Minibinder mutations against an unannotated Lentimonas protein

The target was an unannotated protein from an unclassified Lentimonas, possibly a single domain of it.

Target sequence: MNHLPEEVTKAWEARNPLAVLTTVSKSGTPNTVYVSCYGLGKGKQIMICDIKFGQTLNNLKHGKPEVSFLFQAPNFGAYQLKGIPHYATDGEQFEQGKAFAKPEATVRGVLAIEVTAIYKGSENIQC

Starting binder sequence: ESFMQKASRALQRVLQESKSKKELKELQMKLYKELSKDATEEEKASLLENMLFVYENYDNIENQ

A model of the two together, with the target as the first chain:
């Protein structure tokens, strides 16, 4: 069961499926990319499949323990979900996230974002 | 299930299934025809907005 705030869940339901992921290198340099293969995990998690991450993967393995996920929806606006990244190549997290990909996709790993803060523009949404 | 919830889920599936920008456009056109039968004008506009954004950025997706 996902436990994101109701406003966020309603926007999620109407979202543009193309979302934005930002990761940060060890030296503090951001990398920002579009992602399409992702979904909601249990609790306050966003799960994202690594099919061909480049710099993103390097940042997840070696970079800062903070990432940002942004989605937008018509008539709701854009929502930034910040959190702690957890990357897995096997086990429950991997199997749960892999289910968001089509069966023939080669999923190398699954990023689970433990969401710790949500913003709509400058407004902090209590989560 | 609302129209936008169904449409968002279907568009994500179409995006993941497409193997080229050309195929994405073909699948989006088919999806639009199917979904617009039961859609208000506002819902059609929102769906088209999402479809256009996905199409314009298809080649920039890291985990396609």
């Amino acid at each position: 069961m996902n436990h994101l705030p109701e406003e966020v869940t309603k926007a999620w339901e109407a979202r543009n499926p193309l979302a934005v992921l930002t990761t940060v290198s060890k030296s503090g340099t951001p990398n920002t990319v579009y992602v399409s293969c992702y979904g909601l995990g249990k609790g306050k998690q966003i799960m994202i499949c690594d099919i061909k991450f480049g710099q993103t993967l390097n940042n997840l393995k070696h970079g800062k323990p903070e990432v940002s996920f942004l989605f937008q929806a018509p008539n709701f606006g854009a929502y930034q979900l910040k959190g702690i990244p957890h990357y897995a190549t096997d086990g429950e997290q991997f199997e749960q996230g892999k289910a968001f990909a089509k069966p023939e996709a080669t999923v190398r790993g699954v990023l689970a974002i433990e969401v710790t803060a949500i913003y709509k523009g400058s407004e902090n949404i209590q989560c | 299930e609302s129209f936008m919830q169904k449409a968002s889920r279907a568009l994500q599936r179409v995006l993941q299934e497409s193997k080229s920008k050309k195929e994405l456009k073909e699948l989006q056109m088919k999806l639009y025809k199917e979904l617009s039968k039961d859609a208000t004008e506002e819902e059609k506009a929102s769906l088209l907005e999402n479809m256009l954004f996905v199409y314009e950025n298809y080649d920039n997706i890291e985990n396609q």

All structures and binding effects described here were predicted by computation, and none was measured.

In round 1, the Val54Leu and Gln64Thr variant was predicted to bind the target far worse than its parent sequence, the starting design. On the binder's third helix, Val54 had rested against target Pro17, and the larger leucine also reached Leu18. At the binder's tip, Thr64 traded a hydrogen bond to target Ser36 for backbone bonds with Gly54, Gln55 and Thr56. These added contacts did not explain the decline, and neither mutation was kept.

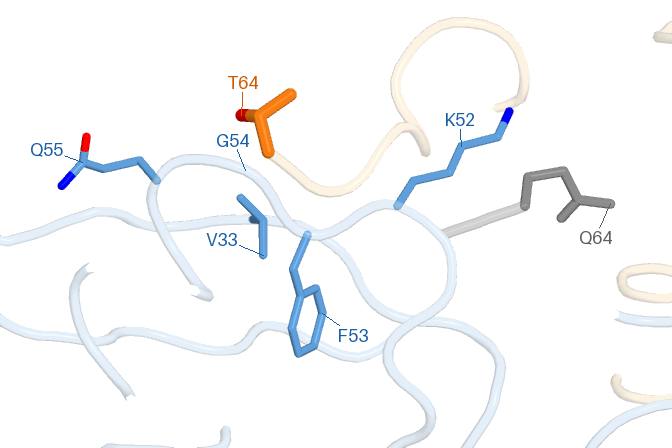
Gln64Thr near target Lys52, Phe53, Gly54 and Gln55, with the old binder laid onto the new pose, the old side chain gray, the new one orange and target residues blue. In every panel, a dashed line is a polar contact in that particular model; the text follows the consensus of the predictions, so the two can differ.

Following Lys22Glu and Ser46Ala in round 2, the binder was expected to bind about as tightly as the parent sequence. Position 22, on the second helix, had no steady target contact with either charge. Ala46 lay against target Pro74 as serine had, suggesting that the hydroxyl was dispensable. The parent sequence stayed unchanged.

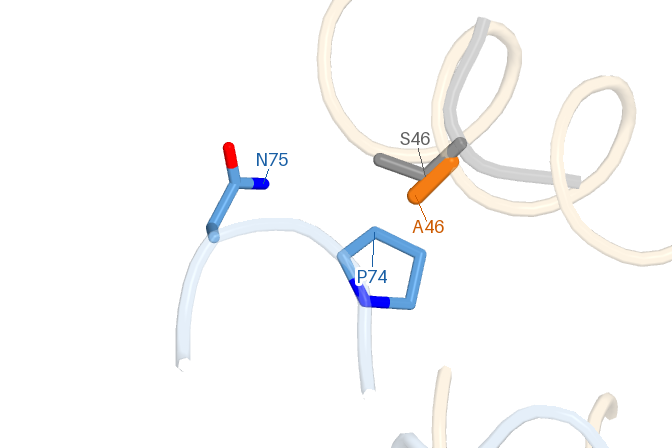
Ser46Ala beside target Pro74 and Asn75.

In the Val54Glu variant of round 3, predicted binding was weaker than in the parent sequence. Glutamate still touched target Pro17, but the binder's Glu49 and Asn50 lost contact with Pro74. A charged group probably suited the nonpolar proline ring less well than valine, which was retained.

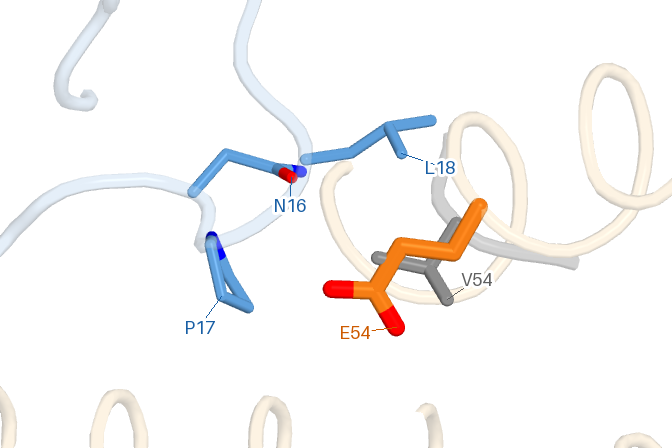
Val54Glu with target Asn16, Pro17 and Leu18.

Round 4's Glu49Lys and Asn63Leu variant was modelled as binding worse, and was dropped. Lys49 kept the contact with target Pro74. In the binder's tail, Asn63 had hydrogen-bonded to the backbone of target Ser36, Cys37 and Cys49, whereas leucine, whose side chain cannot form such bonds, found no steady contact. That loss was the likelier cause, although the mutations were not separated.

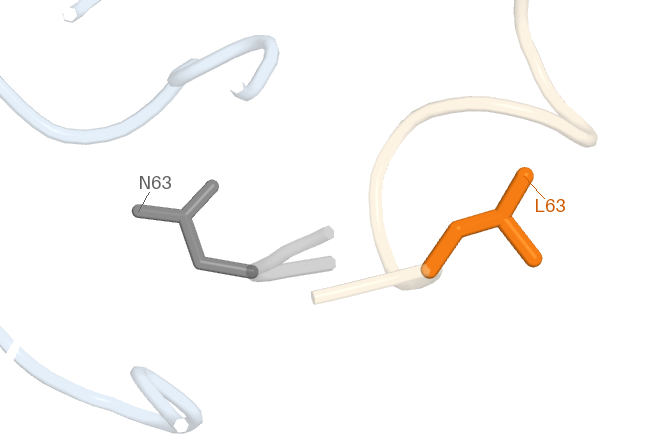
Asn63Leu, with the old binder laid onto the new pose and no target residue close enough to draw.

Following Asn50Phe and Glu62Trp in round 5, the binder was predicted to bind far less tightly. Asn50 had hydrogen-bonded to target Asn16, and Glu62 to Tyr34, Gly54 and Thr56. With bulky aromatics replacing both polar residues, the binder could not be placed reliably on the target, so neither change could be singled out. Both were discarded.

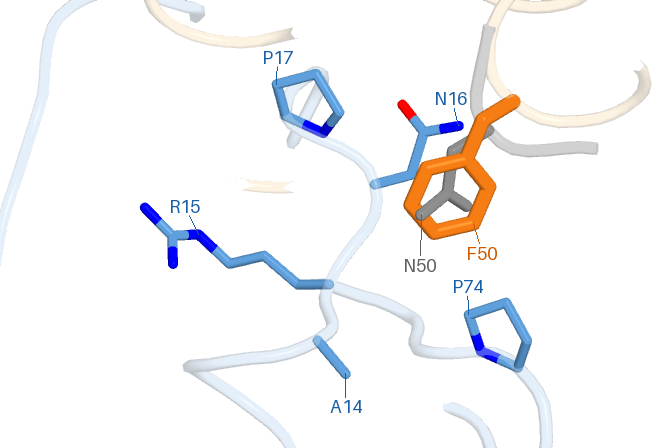
Asn50Phe near target Arg15, Asn16, Pro17 and Pro74.

In round 6, with Asn50Asp and Val54Ala, computed binding was weaker than in the parent sequence, which was kept. Asp50 still hydrogen-bonded to target Asn16 but lost its backbone bond there and its contact with Pro74. Ala54 left target Pro17 and only grazed Leu18, perhaps being too short to cover the ring. Either change could have contributed.

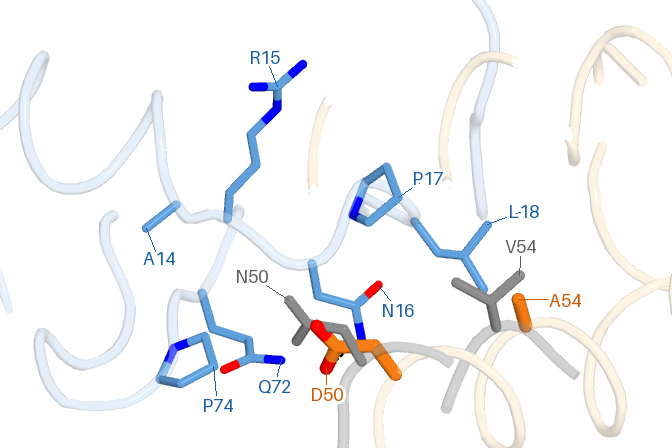
Asn50Asp and Val54Ala with target Asn16, Pro17, Leu18 and Pro74.

The Gln5Arg variant of round 7 was predicted to bind about as well, and was not adopted. On the binder's first helix, arginine kept glutamine's packing and backbone hydrogen bond with target Glu13. A bond between backbones needs no particular side chain, and no salt bridge appeared despite the opposite charges.

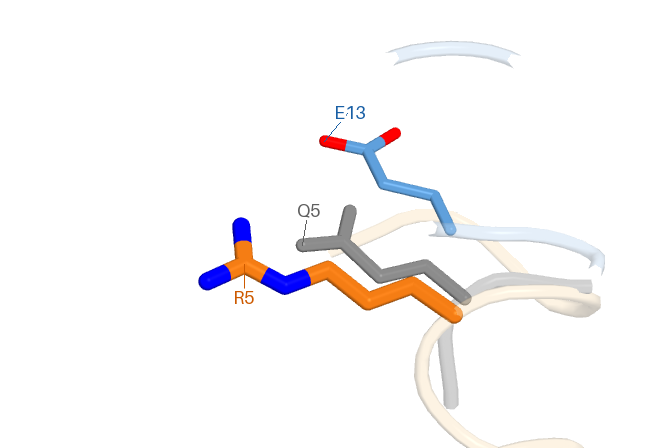
Gln5Arg beside target Glu13.

Following Gln12Arg and Asn63Gln in round 8, the binder was expected to bind more tightly, and this became the parent sequence. Arg12 gave up glutamine's hydrogen bonds to target Arg15, Ser36 and Tyr38, and packed against Pro17 and Arg15 despite the latter's like charge. Gln63 preserved asparagine's bonds to the target backbone. The first helix also adjusted, with binder Met4 moving to target Pro74 and binder Ser8 bonding to the Glu13 backbone. The contacts gave no clear reason for the gain.

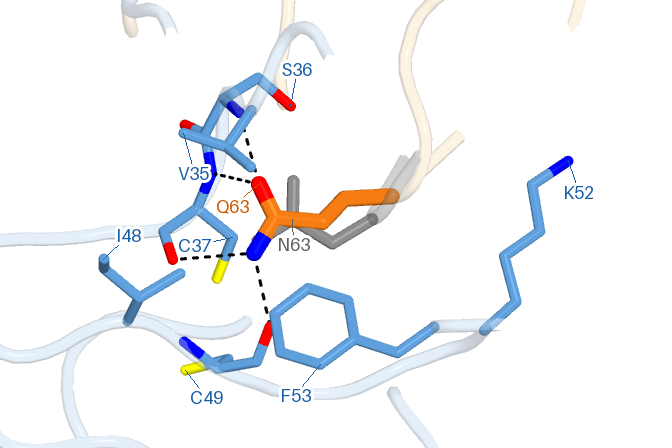
Asn63Gln among target Val35, Ser36, Cys37 and Cys49.

In the Glu62Arg variant of round 9, predicted binding was far weaker than in the new parent sequence. Glutamate had lain against target Val33 and Phe53 and bonded to Tyr34, Gly54 and Thr56, while arginine merely brushed Lys52. A long, positive side chain apparently fitted poorly in a site offering hydrogen-bond donors next to a lysine. Glutamate stayed.

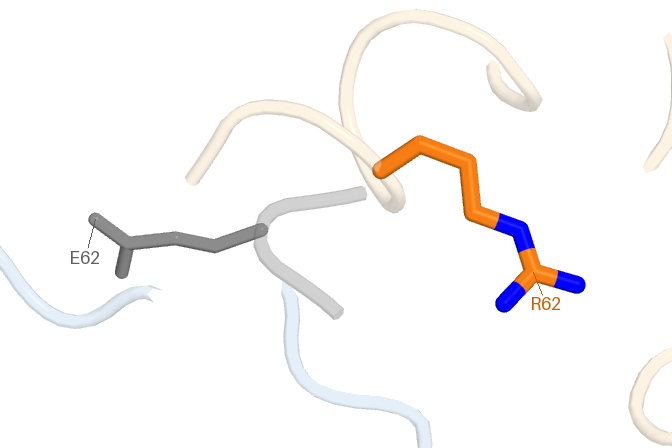
Glu62Arg, with the old binder laid onto the new pose and no target residue near enough to show.

Round 10's Leu15Ala and Val54Ile variant was modelled as binding far worse, and was set aside. Binder Leu15 had sat against target Ser36, and Val54 against Pro17. The variant had no reliable docked arrangement, leaving it unclear whether the smaller residue at 15, the larger one at 54 or both were responsible.

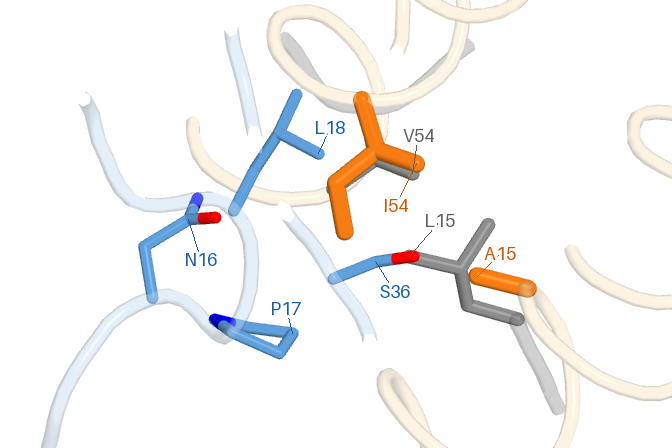
Leu15Ala and Val54Ile near target Pro17, Leu18 and Ser36.

Following Gln16His and Asn50Asp in round 11, the binder was predicted to bind more tightly, and both mutations were carried forward. Binder Gln16 had bonded to the backbone of target Phe100. Histidine bonded to the Ser36 backbone instead, adding contact with Cys37 while staying against Lys102. Asp50 reproduced asparagine's contacts with target Asn16. This suggested, without isolating it, that histidine supplied the gain, and that alanine had been the trouble in round 6.

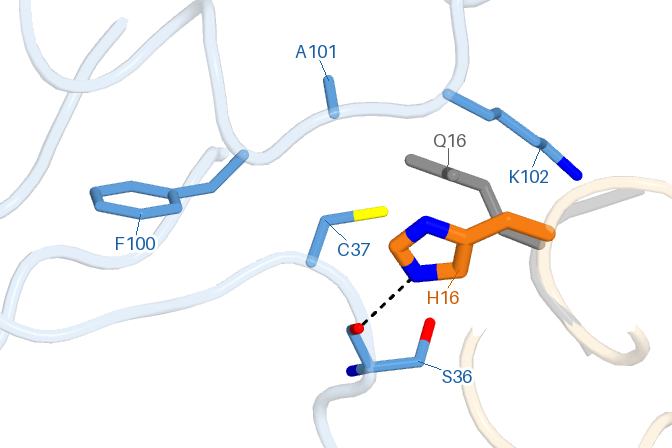
Gln16His with target Ser36, Cys37, Phe100 and Lys102.

In round 12's Ser8Gln variant, computed binding was far weaker than in the parent sequence. The serine had hydrogen-bonded to the backbone of target Glu13 and Arg15. Glutamine touched more of the target, including Asn16 and Pro74, but lost those bonds, and binder Gln5 came away from Glu13. Serine, which was retained, probably let the helix sit closer.

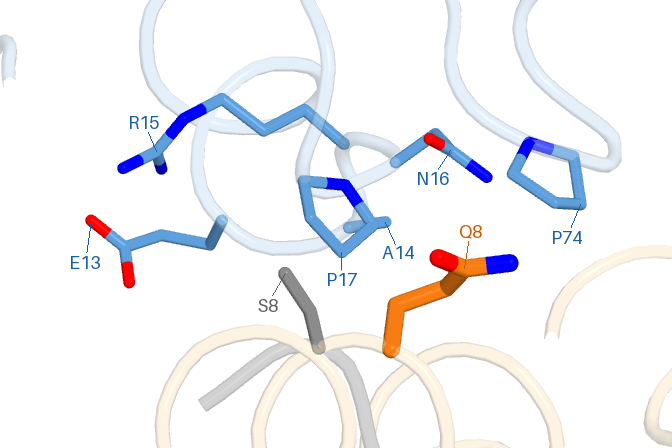
Ser8Gln against target Glu13, Ala14, Arg15, Asn16 and Pro74.

The Arg12Gln and Ile61Phe variant of round 13 was predicted to bind far worse, and was not kept. Gln12 replaced the like-charge pairing with a hydrogen bond to target Arg15, seemingly a favorable exchange. Phe61 stayed on target Leu18 and Ser36 but swapped Val35 for Tyr34, and neighboring binder Glu62 lost hold of target Ile51. The ring may have displaced the tail, though the loss of arginine could also have mattered.

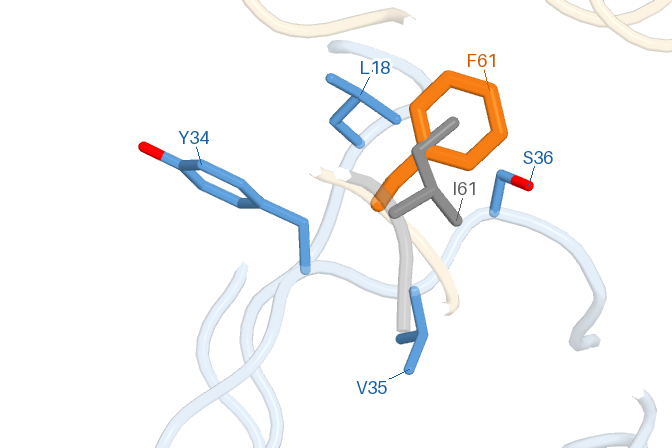
Ile61Phe with target Leu18, Tyr34, Val35 and Ser36.

Following Glu62Asp in round 14, the binder was expected to bind more tightly, giving a new parent sequence. By then Glu62 had been bonding to the backbone of target Ile51, Lys52 and Phe53, close to the target's own negative Asp50. The shorter aspartate escaped that pairing and hydrogen-bonded to the Ser36 side chain and the Ser36 and Cys37 backbone. Its own backbone bonded with target Tyr34 and Lys52, and binder Gln64 gained backbone bonds with Lys52 and Gly54. Less repulsion and a better-seated tail plausibly explained the gain.

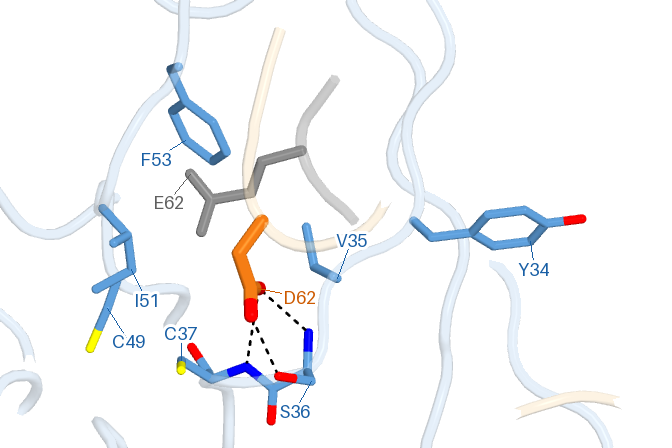
Glu62Asp among target Tyr34, Val35, Ser36, Cys37 and Ile51.

With Asp62Val and Gln64Asn in round 15, predicted binding was weaker than in the parent sequence. Valine kept the backbone bond with target Tyr34 and packed against Val33 and Phe53, but lost aspartate's bonds to Ser36 and Cys37. Asn64 bonded to target Lys52 and Lys102, giving up Gly54, Gln55 and Thr56. Either loss might have loosened the tail, and neither mutation was retained.

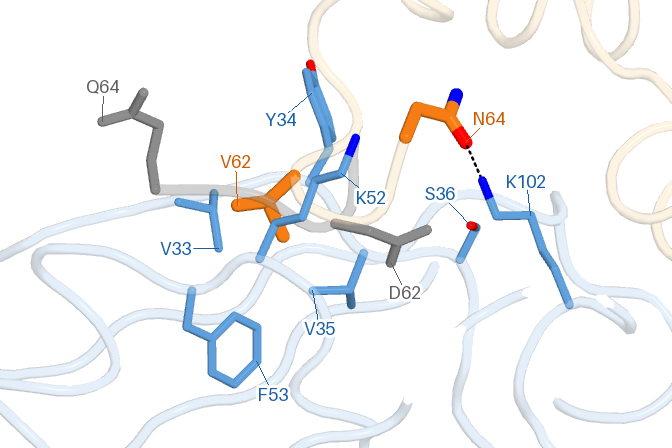
Asp62Val and Gln64Asn near target Val33, Tyr34, Ser36, Lys52, Phe53 and Lys102.

The Leu15Lys variant of round 16 was modelled as binding worse, so leucine stayed. It had only lightly touched target Pro17, Leu18 and Ser36. Lysine formed a hydrogen bond to Ser36, but the adjacent binder His16 lost its bonds to that serine and its contact with Cys37. The new bond seemed to come at the expense of more useful ones.

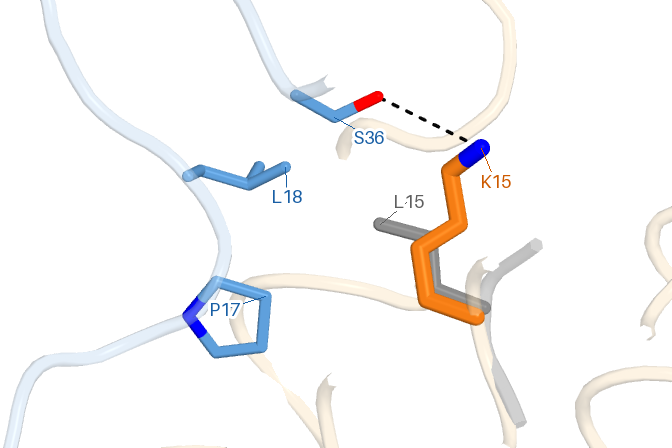
Leu15Lys beside target Pro17, Leu18 and Ser36.

Following His16Trp and Gln63Asp in round 17, the binder was predicted to bind far less tightly, and both were dropped. Tryptophan left target Ser36 and Cys37 to lie along Ala101, Lys102 and Pro103. Asp63 moved from target Lys52 to bond with Ser36 and Cys37, while binder Asp62 lost its bonds to Ser36. The adjacent aspartates may have competed for one site, but their effect was not separated from tryptophan's.

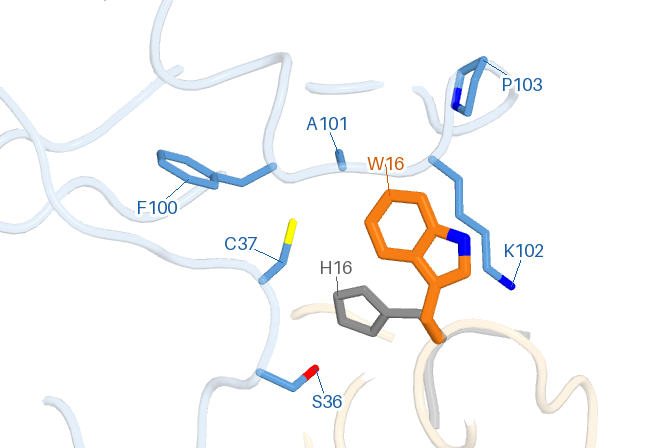
His16Trp with target Ser36, Cys37, Ala101, Lys102 and Pro103.

The best design came from round 14 and carried Gln12Arg, Gln16His, Asn50Asp, Glu62Asp and Asn63Gln. It was predicted to bind far better than the starting design, with a confidently modelled interface.

Final binder sequence: ESFMQKASRALRRVLHESKSKKELKELQMKLYKELSKDATEEEKASLLEDMLFVYENYDNIDQQ

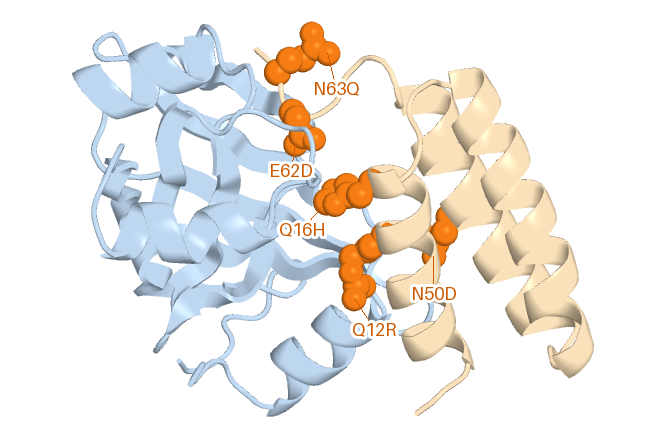
The whole final complex, with the target pale blue, the binder pale orange and side chains that differ from the start shown as orange spheres.

Overall, the predictions favored small polar side chains facing the target's loop backbones: binder Ser8 at target Glu13 and Arg15, and binder Asp62 at Ser36 and Cys37, joined there by His16. Binder position 50 suited asparagine or aspartate for bonding to target Asn16. Nonpolar binder residues Leu11, Phe53, Val54 and Ile61 covered target Pro17, Leu18 and Tyr34, and no variant replacing Val54 matched its parent. In the tail, Gln63 rested on target Lys52 and Gln64 bonded along the backbone from Lys52 to Thr56. Arg12 and Gln63 were favored only as a pair, while binder positions 5, 22 and 46 tolerated the changes tried.

The predictions argued against glutamine at binder position 8, lysine at 15, glutamate at 54 and arginine at 62. Large aromatics at 16, 50, 61 and 62 also fared poorly, though always alongside another mutation. Extra contacts tended not to help when they displaced the hydrogen bonds to the target's loops.